A binder for this site on the DUF952 domain-containing protein from Exiguobacterium has to satisfy the backbone hydrogen-bonding groups of an exposed chain segment, cover nearby hydrophobic side chains and accommodate the charges around them. All structures here are computed, and every effect on binding is a prediction, not a measurement.

Target sequence: MEPVIKIMTEAEYMIALSRGEINEPSLQSEGTIKCCTPQQIGKVVKKSYPGEAVVLVSLHVNRLGQLLHYELDEDGERYPHVYSAIPMTSVKQVQPYGSRDNGTVTYFAFERM

Starting 76-residue minibinder: MAERIRFSFILRGKPFSAIFEGDEIREIYMPPDATPEEREVAREIIEIGLEFVTGDPEVAAKKMEELLKRVRARFQ

The binder's first strand pairs with the target between Thr104 and Met113, while its two helices reach target residues including Met14, Ile15 and Arg19. Each candidate mutates the parent sequence, meaning the best binder so far.

## Candidate 1

Q: In which direction do isoleucine in place of Tyr29, glycine in place of Ala61 and histidine in place of Glu65 push predicted binding?

A: Upward. On the second helix, Gly61 and His65 only graze target Ala11 and its surroundings, where their predecessors pack against target Ile15 and Ala11 respectively. Strand position 29 makes no steady contact either way. Binder Phe9, Glu58 and Met64 gain packing, perhaps because the helix settles differently, but no mutation earns individual credit. This becomes the parent.

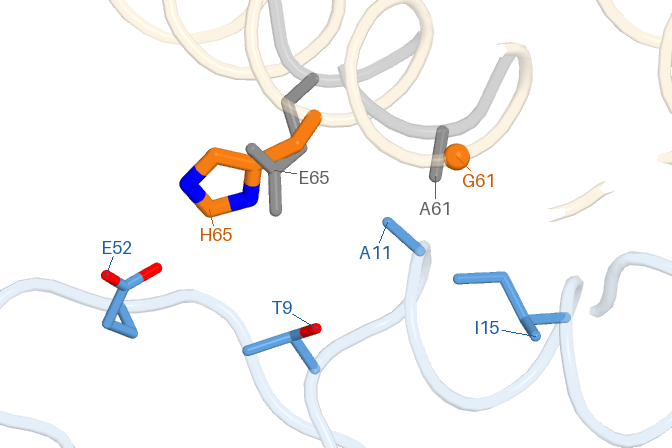
Glycine in place of Ala61 and histidine in place of Glu65 near target Ala11, Ile15 and Glu52, with old side chains gray, new ones orange and target residues blue. The close-ups each come from a single predicted structure, whose polar contacts are dashed; the text follows the consensus of the predictions, so the two can differ.

## Candidate 2

Q: With isoleucine in place of Asp56 and methionine in place of Leu68, is predicted binding better, worse or the same?

A: Much worse. Loop position 56 loses its faint contact with target Arg19. On the second helix, Met68 keeps target Phe108 but trades Glu10 and Val105 for Thr106. Binder Ile10 and Ile45 also lose packing, suggesting a disturbed fit.

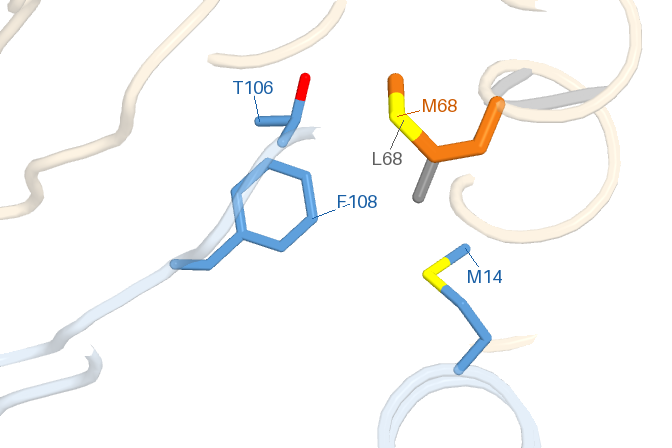
Methionine in place of Leu68 near target Met14, Thr106 and Phe108, with the old binder overlaid on the new pose.

## Candidate 3

Q: Is threonine in place of Ile5 positive, negative or null for predicted affinity?

A: Null, most likely. Both residues pack against target Phe110 from the first strand, and threonine's similar branching may preserve the fit. The parent stays.

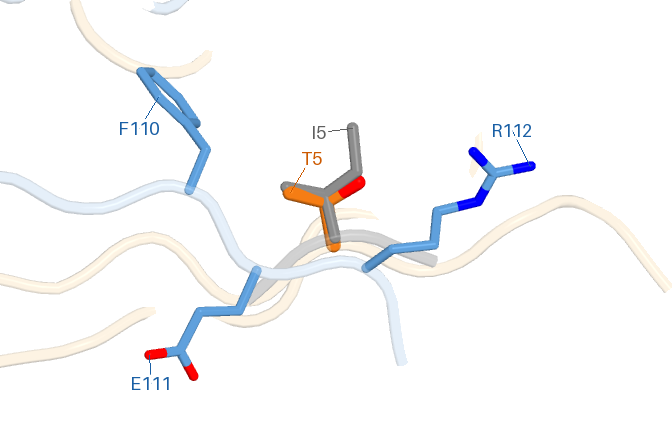
Threonine in place of Ile5 beside target Phe110, Glu111 and Arg112.

## Candidate 4

Q: True or false: lysine in place of Arg6, glutamate in place of Asp56 and alanine in place of Leu68 weaken predicted binding.

A: True, and greatly. No reliable pose emerges. In the parent, Arg6 pairs its backbone with target Glu111 and lies against Met113, while Leu68 covers target Val105 and Phe108. Alanine could leave a hydrophobic gap, though the mutations cannot be separated.

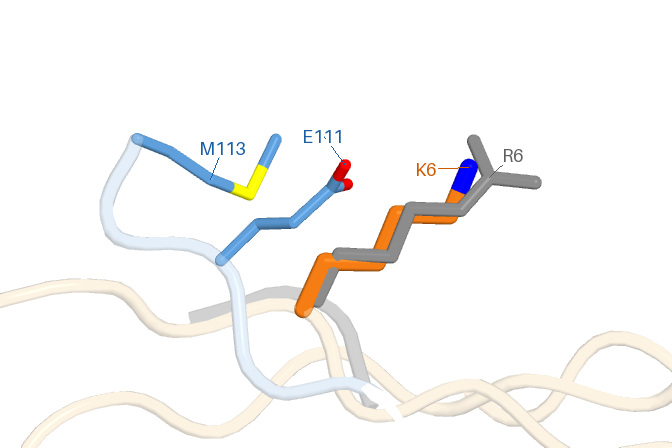
Lysine in place of Arg6 near target Glu111 and Met113.

## Candidate 5

Q: Would you expect arginine in place of Glu3 to loosen the binder's hold?

A: Yes, it loosens in the model. This loop glutamate forms a salt bridge with target Arg112. Arginine still packs there but brings like charges together, probably replacing attraction with repulsion.

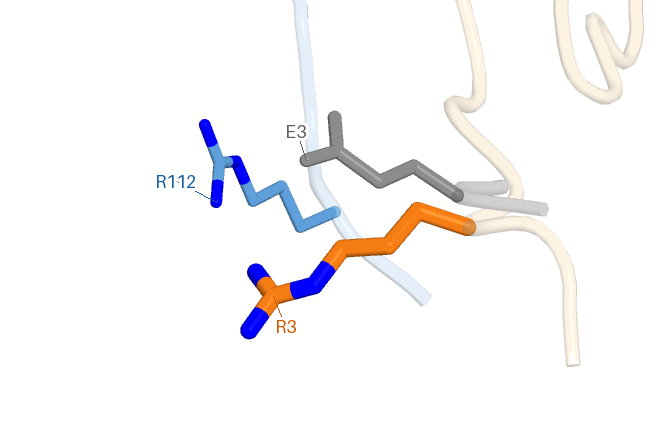
Arginine in place of Glu3 beside target Arg112.

## Candidate 6

Q: Which way does methionine in place of Ser8 push predicted binding?

A: Sharply downward. This strand position keeps its backbone hydrogen bond to target Ala109 and adds packing against Glu111. Binder Ile45 loses target Val105, but the contacts do not explain so large a drop.

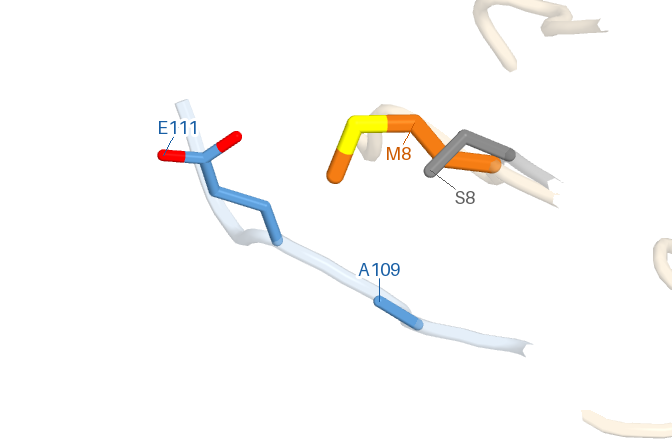
Methionine in place of Ser8 near target Ala109 and Glu111.

## Candidate 7

Q: Are leucine in place of Phe9 and serine in place of Glu58 predicted to bind better, worse or the same?

A: Far worse. Leucine retains target Phe108 but loses Val105, which the larger ring reaches. On the second helix, serine gives up glutamate's salt bridge and packing with target Arg19. Either loss could be responsible.

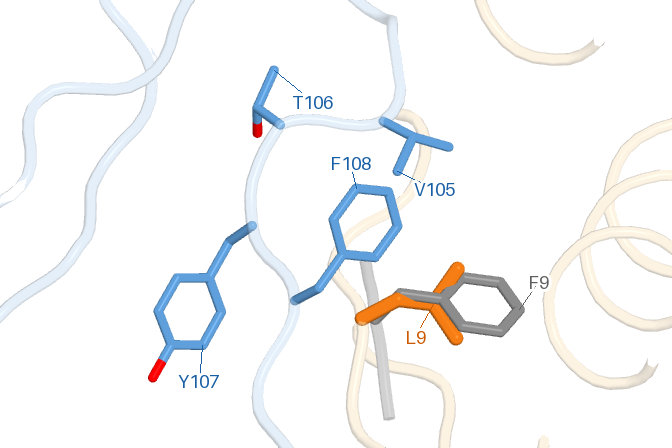
Leucine in place of Phe9 near target Val105 and Phe108.

## Candidate 8

Q: Rate threonine in place of Ile5 with alanine in place of Glu37 as positive, negative or null for predicted affinity.

A: Probably null. Thr5 again meets target Phe110, and position 37 on the first helix has no lasting target contact with either side chain. Binder Pro57 gains packing against target Arg19 without evident benefit, so neither mutation is kept.

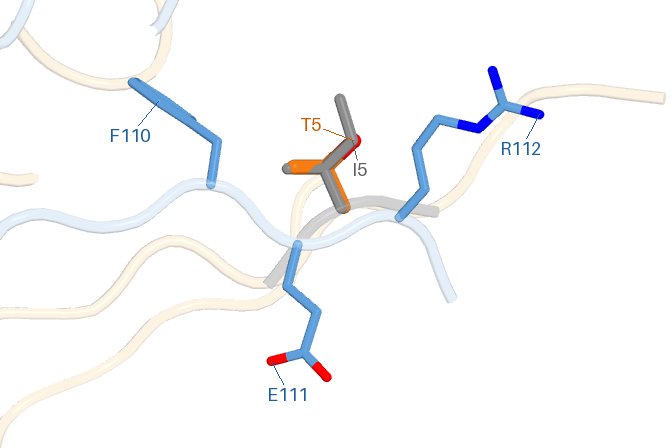
Threonine in place of Ile5 near target Phe110 and Arg112.

## Candidate 9

Q: True or false: alanine in place of Glu3 makes modeled binding less tight.

A: True. Alanine only brushes target Arg112. Since both neutral and positive replacements fare worse, the salt bridge itself appears valuable.

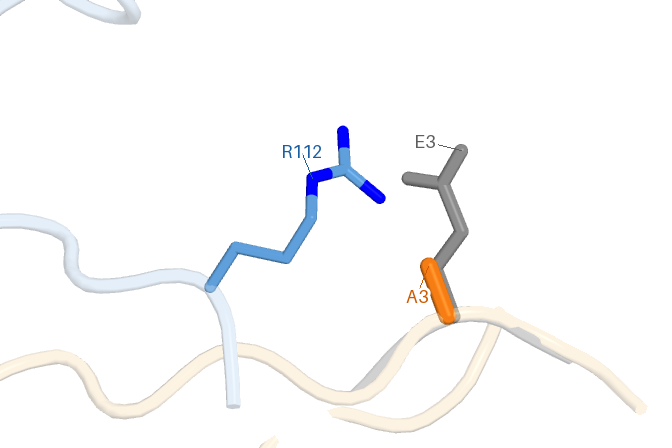
Alanine in place of Glu3 near target Arg112, with the old binder overlaid on the new pose.

## Candidate 10

Q: Would you expect glutamate in place of Arg4 and tyrosine in place of Arg12 to loosen the hold?

A: Yes, the predicted loss is large, with no dependable pose. These arginines bracket the paired strand, making backbone hydrogen bonds to target Met113 and Thr104 respectively. The replacements could keep such bonds in principle, so altered charge or shape may be the cause.

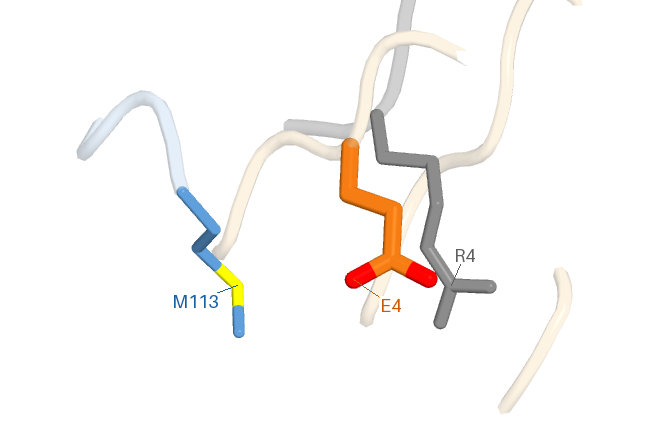
Glutamate in place of Arg4 near target Met113.

## Candidate 11

Q: In which direction does tyrosine in place of Ile10 move predicted binding?

A: Steeply downward. Ile10 pairs its backbone with target Thr106 and packs against Tyr107. Tyrosine only skims this stretch, suggesting that its bulky ring disrupts the strand pairing.

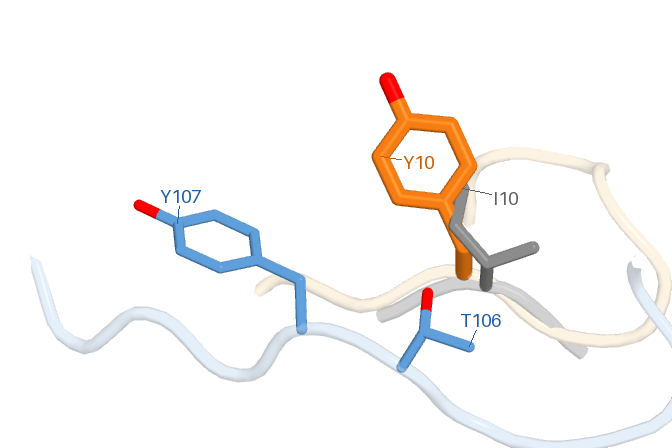
Tyrosine in place of Ile10 beside target Thr106 and Tyr107.

## Candidate 12

Q: With threonine in place of Ser8, glutamate in place of His65 and leucine in place of Phe75, is predicted binding better, worse or the same?

A: Worse. Thr8 keeps the backbone bond to target Ala109, Glu65 packs against target Ala11 again, and position 75 still grazes target Gly103. Binder Arg6 gains a salt bridge, but Glu58 and Leu68 lose packing, hinting that the second helix shifts.

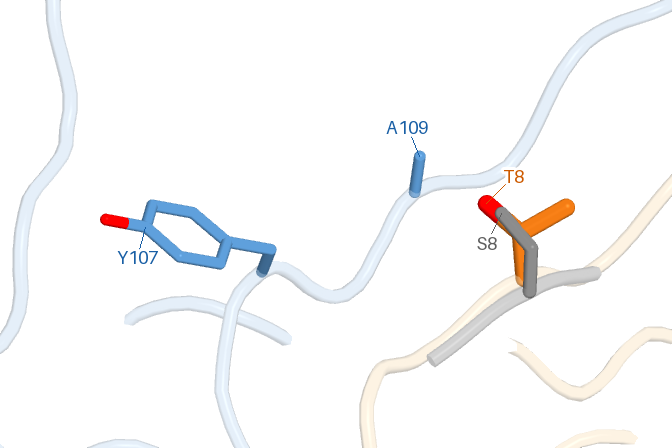
Threonine in place of Ser8 near target Tyr107 and Ala109.

## Candidate 13

Q: Is asparagine in place of Gly61 positive, negative or null for predicted affinity?

A: Strongly negative, most likely, and the pose becomes uncertain. Gly61 lies just against target Ala11 and Ile15, where there is probably too little room for a polar amide.

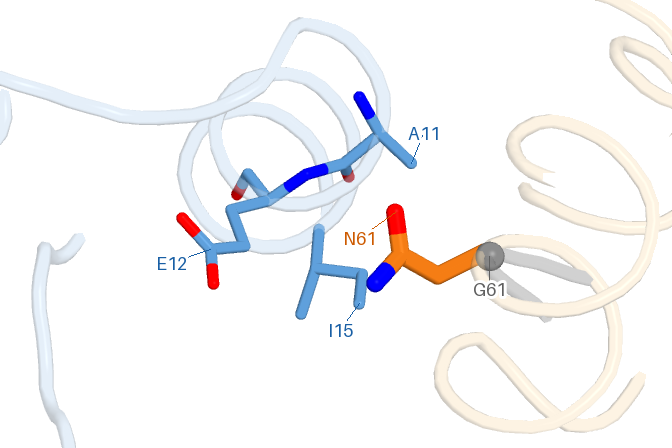
Asparagine in place of Gly61 near target Ala11, Glu12 and Ile15, with the variant overlaid on the earlier pose.

## Candidate 14

Q: True or false: leucine in place of Arg4, tyrosine in place of Asp56 and glutamine in place of Glu58 weaken predicted binding.

A: True. Leu4 preserves the backbone bond and packing with target Met113. However, Tyr56 loses touch with target Arg19, and neutral Gln58 cannot form the salt bridge to it. Removing both acids is a plausible cause.

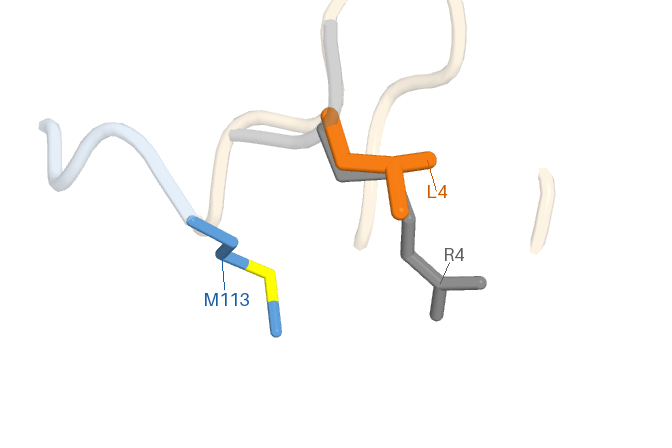
Leucine in place of Arg4 beside target Met113.

## Candidate 15

Q: Would you expect valine in place of Ile48 to loosen the hold?

A: No, the model has it tightening. Neither residue on the first helix steadily touches the target. Binder Pro57 gains target Arg19 while Met64 loses target Phe108, which does not explain the improvement; internal repacking might. This becomes the parent.

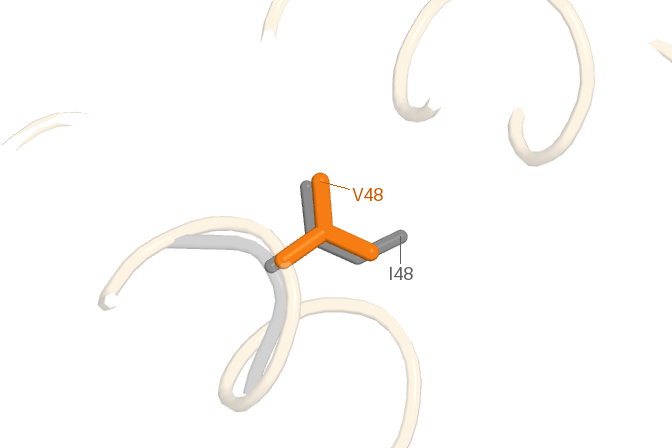
Valine in place of Ile48, with no target residue close enough to draw.

## Candidate 16

Q: Which way do isoleucine in place of Phe7 and phenylalanine in place of Gly61 push predicted binding?

A: Far downward, leaving no trustworthy pose. The parent's Phe7 sits among target Met14, Phe108 and Phe110. Isoleucine may underfill that space, while a ring at position 61 may collide with the target helix.

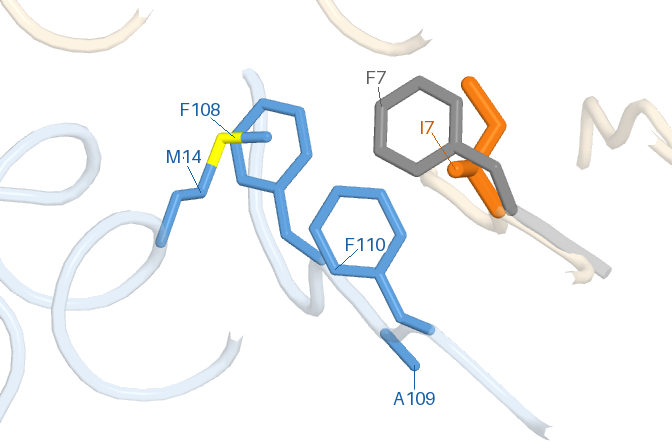
Isoleucine in place of Phe7 near target Met14, Phe108 and Phe110, with the variant overlaid on the earlier pose.

## Candidate 17

Q: With valine in place of Arg6 and valine in place of Arg72, is predicted binding better, worse or the same?

A: Much worse, with no clear placement. Arg6 packs against target Met113, and Arg72 on the second helix against target Ala53. Short valines may reach neither, and valine suits helices poorly.

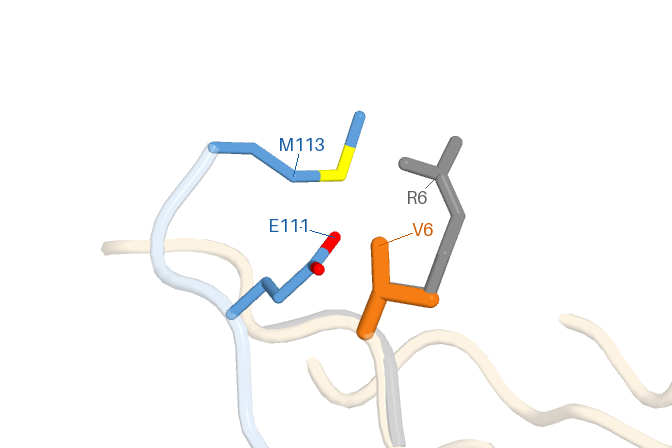
Valine in place of Arg6 near target Glu111 and Met113.

## Candidate 18

Q: Rate alanine in place of Val41 with arginine in place of Glu47 as positive, negative or null for predicted affinity.

A: Positive, most likely. Neither position on the first helix makes steady target contact, so the effect seems indirect. Binder Leu11 takes over target Val105 from Phe9 and Ile45, while Ile5 gains target Arg112 and Phe75 gains target Thr104. Both mutations are kept.

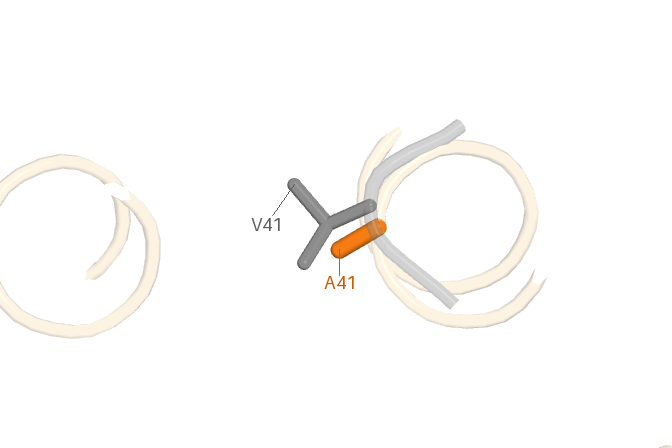
Alanine in place of Val41, with no target residue near enough to show.

## What the target wants

The best design is candidate 18: MAERIRFSFILRGKPFSAIFEGDEIREIIMPPDATPEEREAAREIIRVGLEFVTGDPEVAGKKMHELLKRVRARFQ

It carries Ile29, Ala41, Arg47, Val48, Gly61 and His65, and is predicted to bind far better than the start, with a confidently modeled interface.

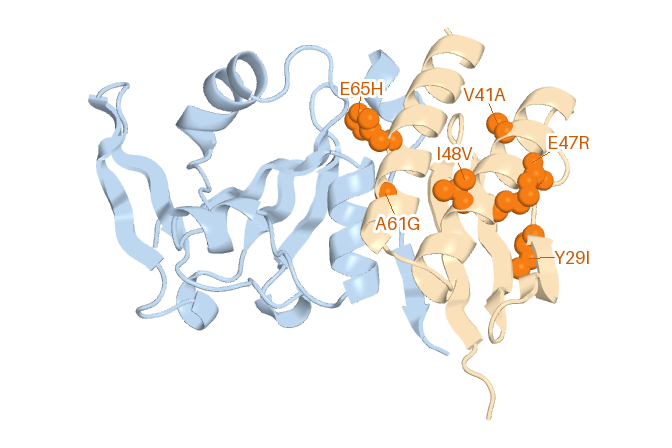
The final complex, with the target pale blue, the binder pale orange and side chains that differ from the start as orange spheres.

The predictions favor a binder strand paired through positions 4, 6, 8, 10 and 12, with small serine at 8 and isoleucine at 10. Binder Phe7, Phe9, Phe52 and Leu68 cover the hydrophobic surface around target Met14, Phe108 and Phe110, though none is tested alone. Position 5 accepts isoleucine or threonine.

At the edges, the models favor an acid at binder position 3 for target Arg112 and, less certainly, acids at 56 and 58 for target Arg19. Binder His65 ends up hydrogen-bonded to target Glu52, and small changes in the first helix can help without touching the target.

The predictions argue against methionine at 8, tyrosine at 10, losing the negative charge at 3, and anything bulky at 61, where glycine fits closely against the target helix.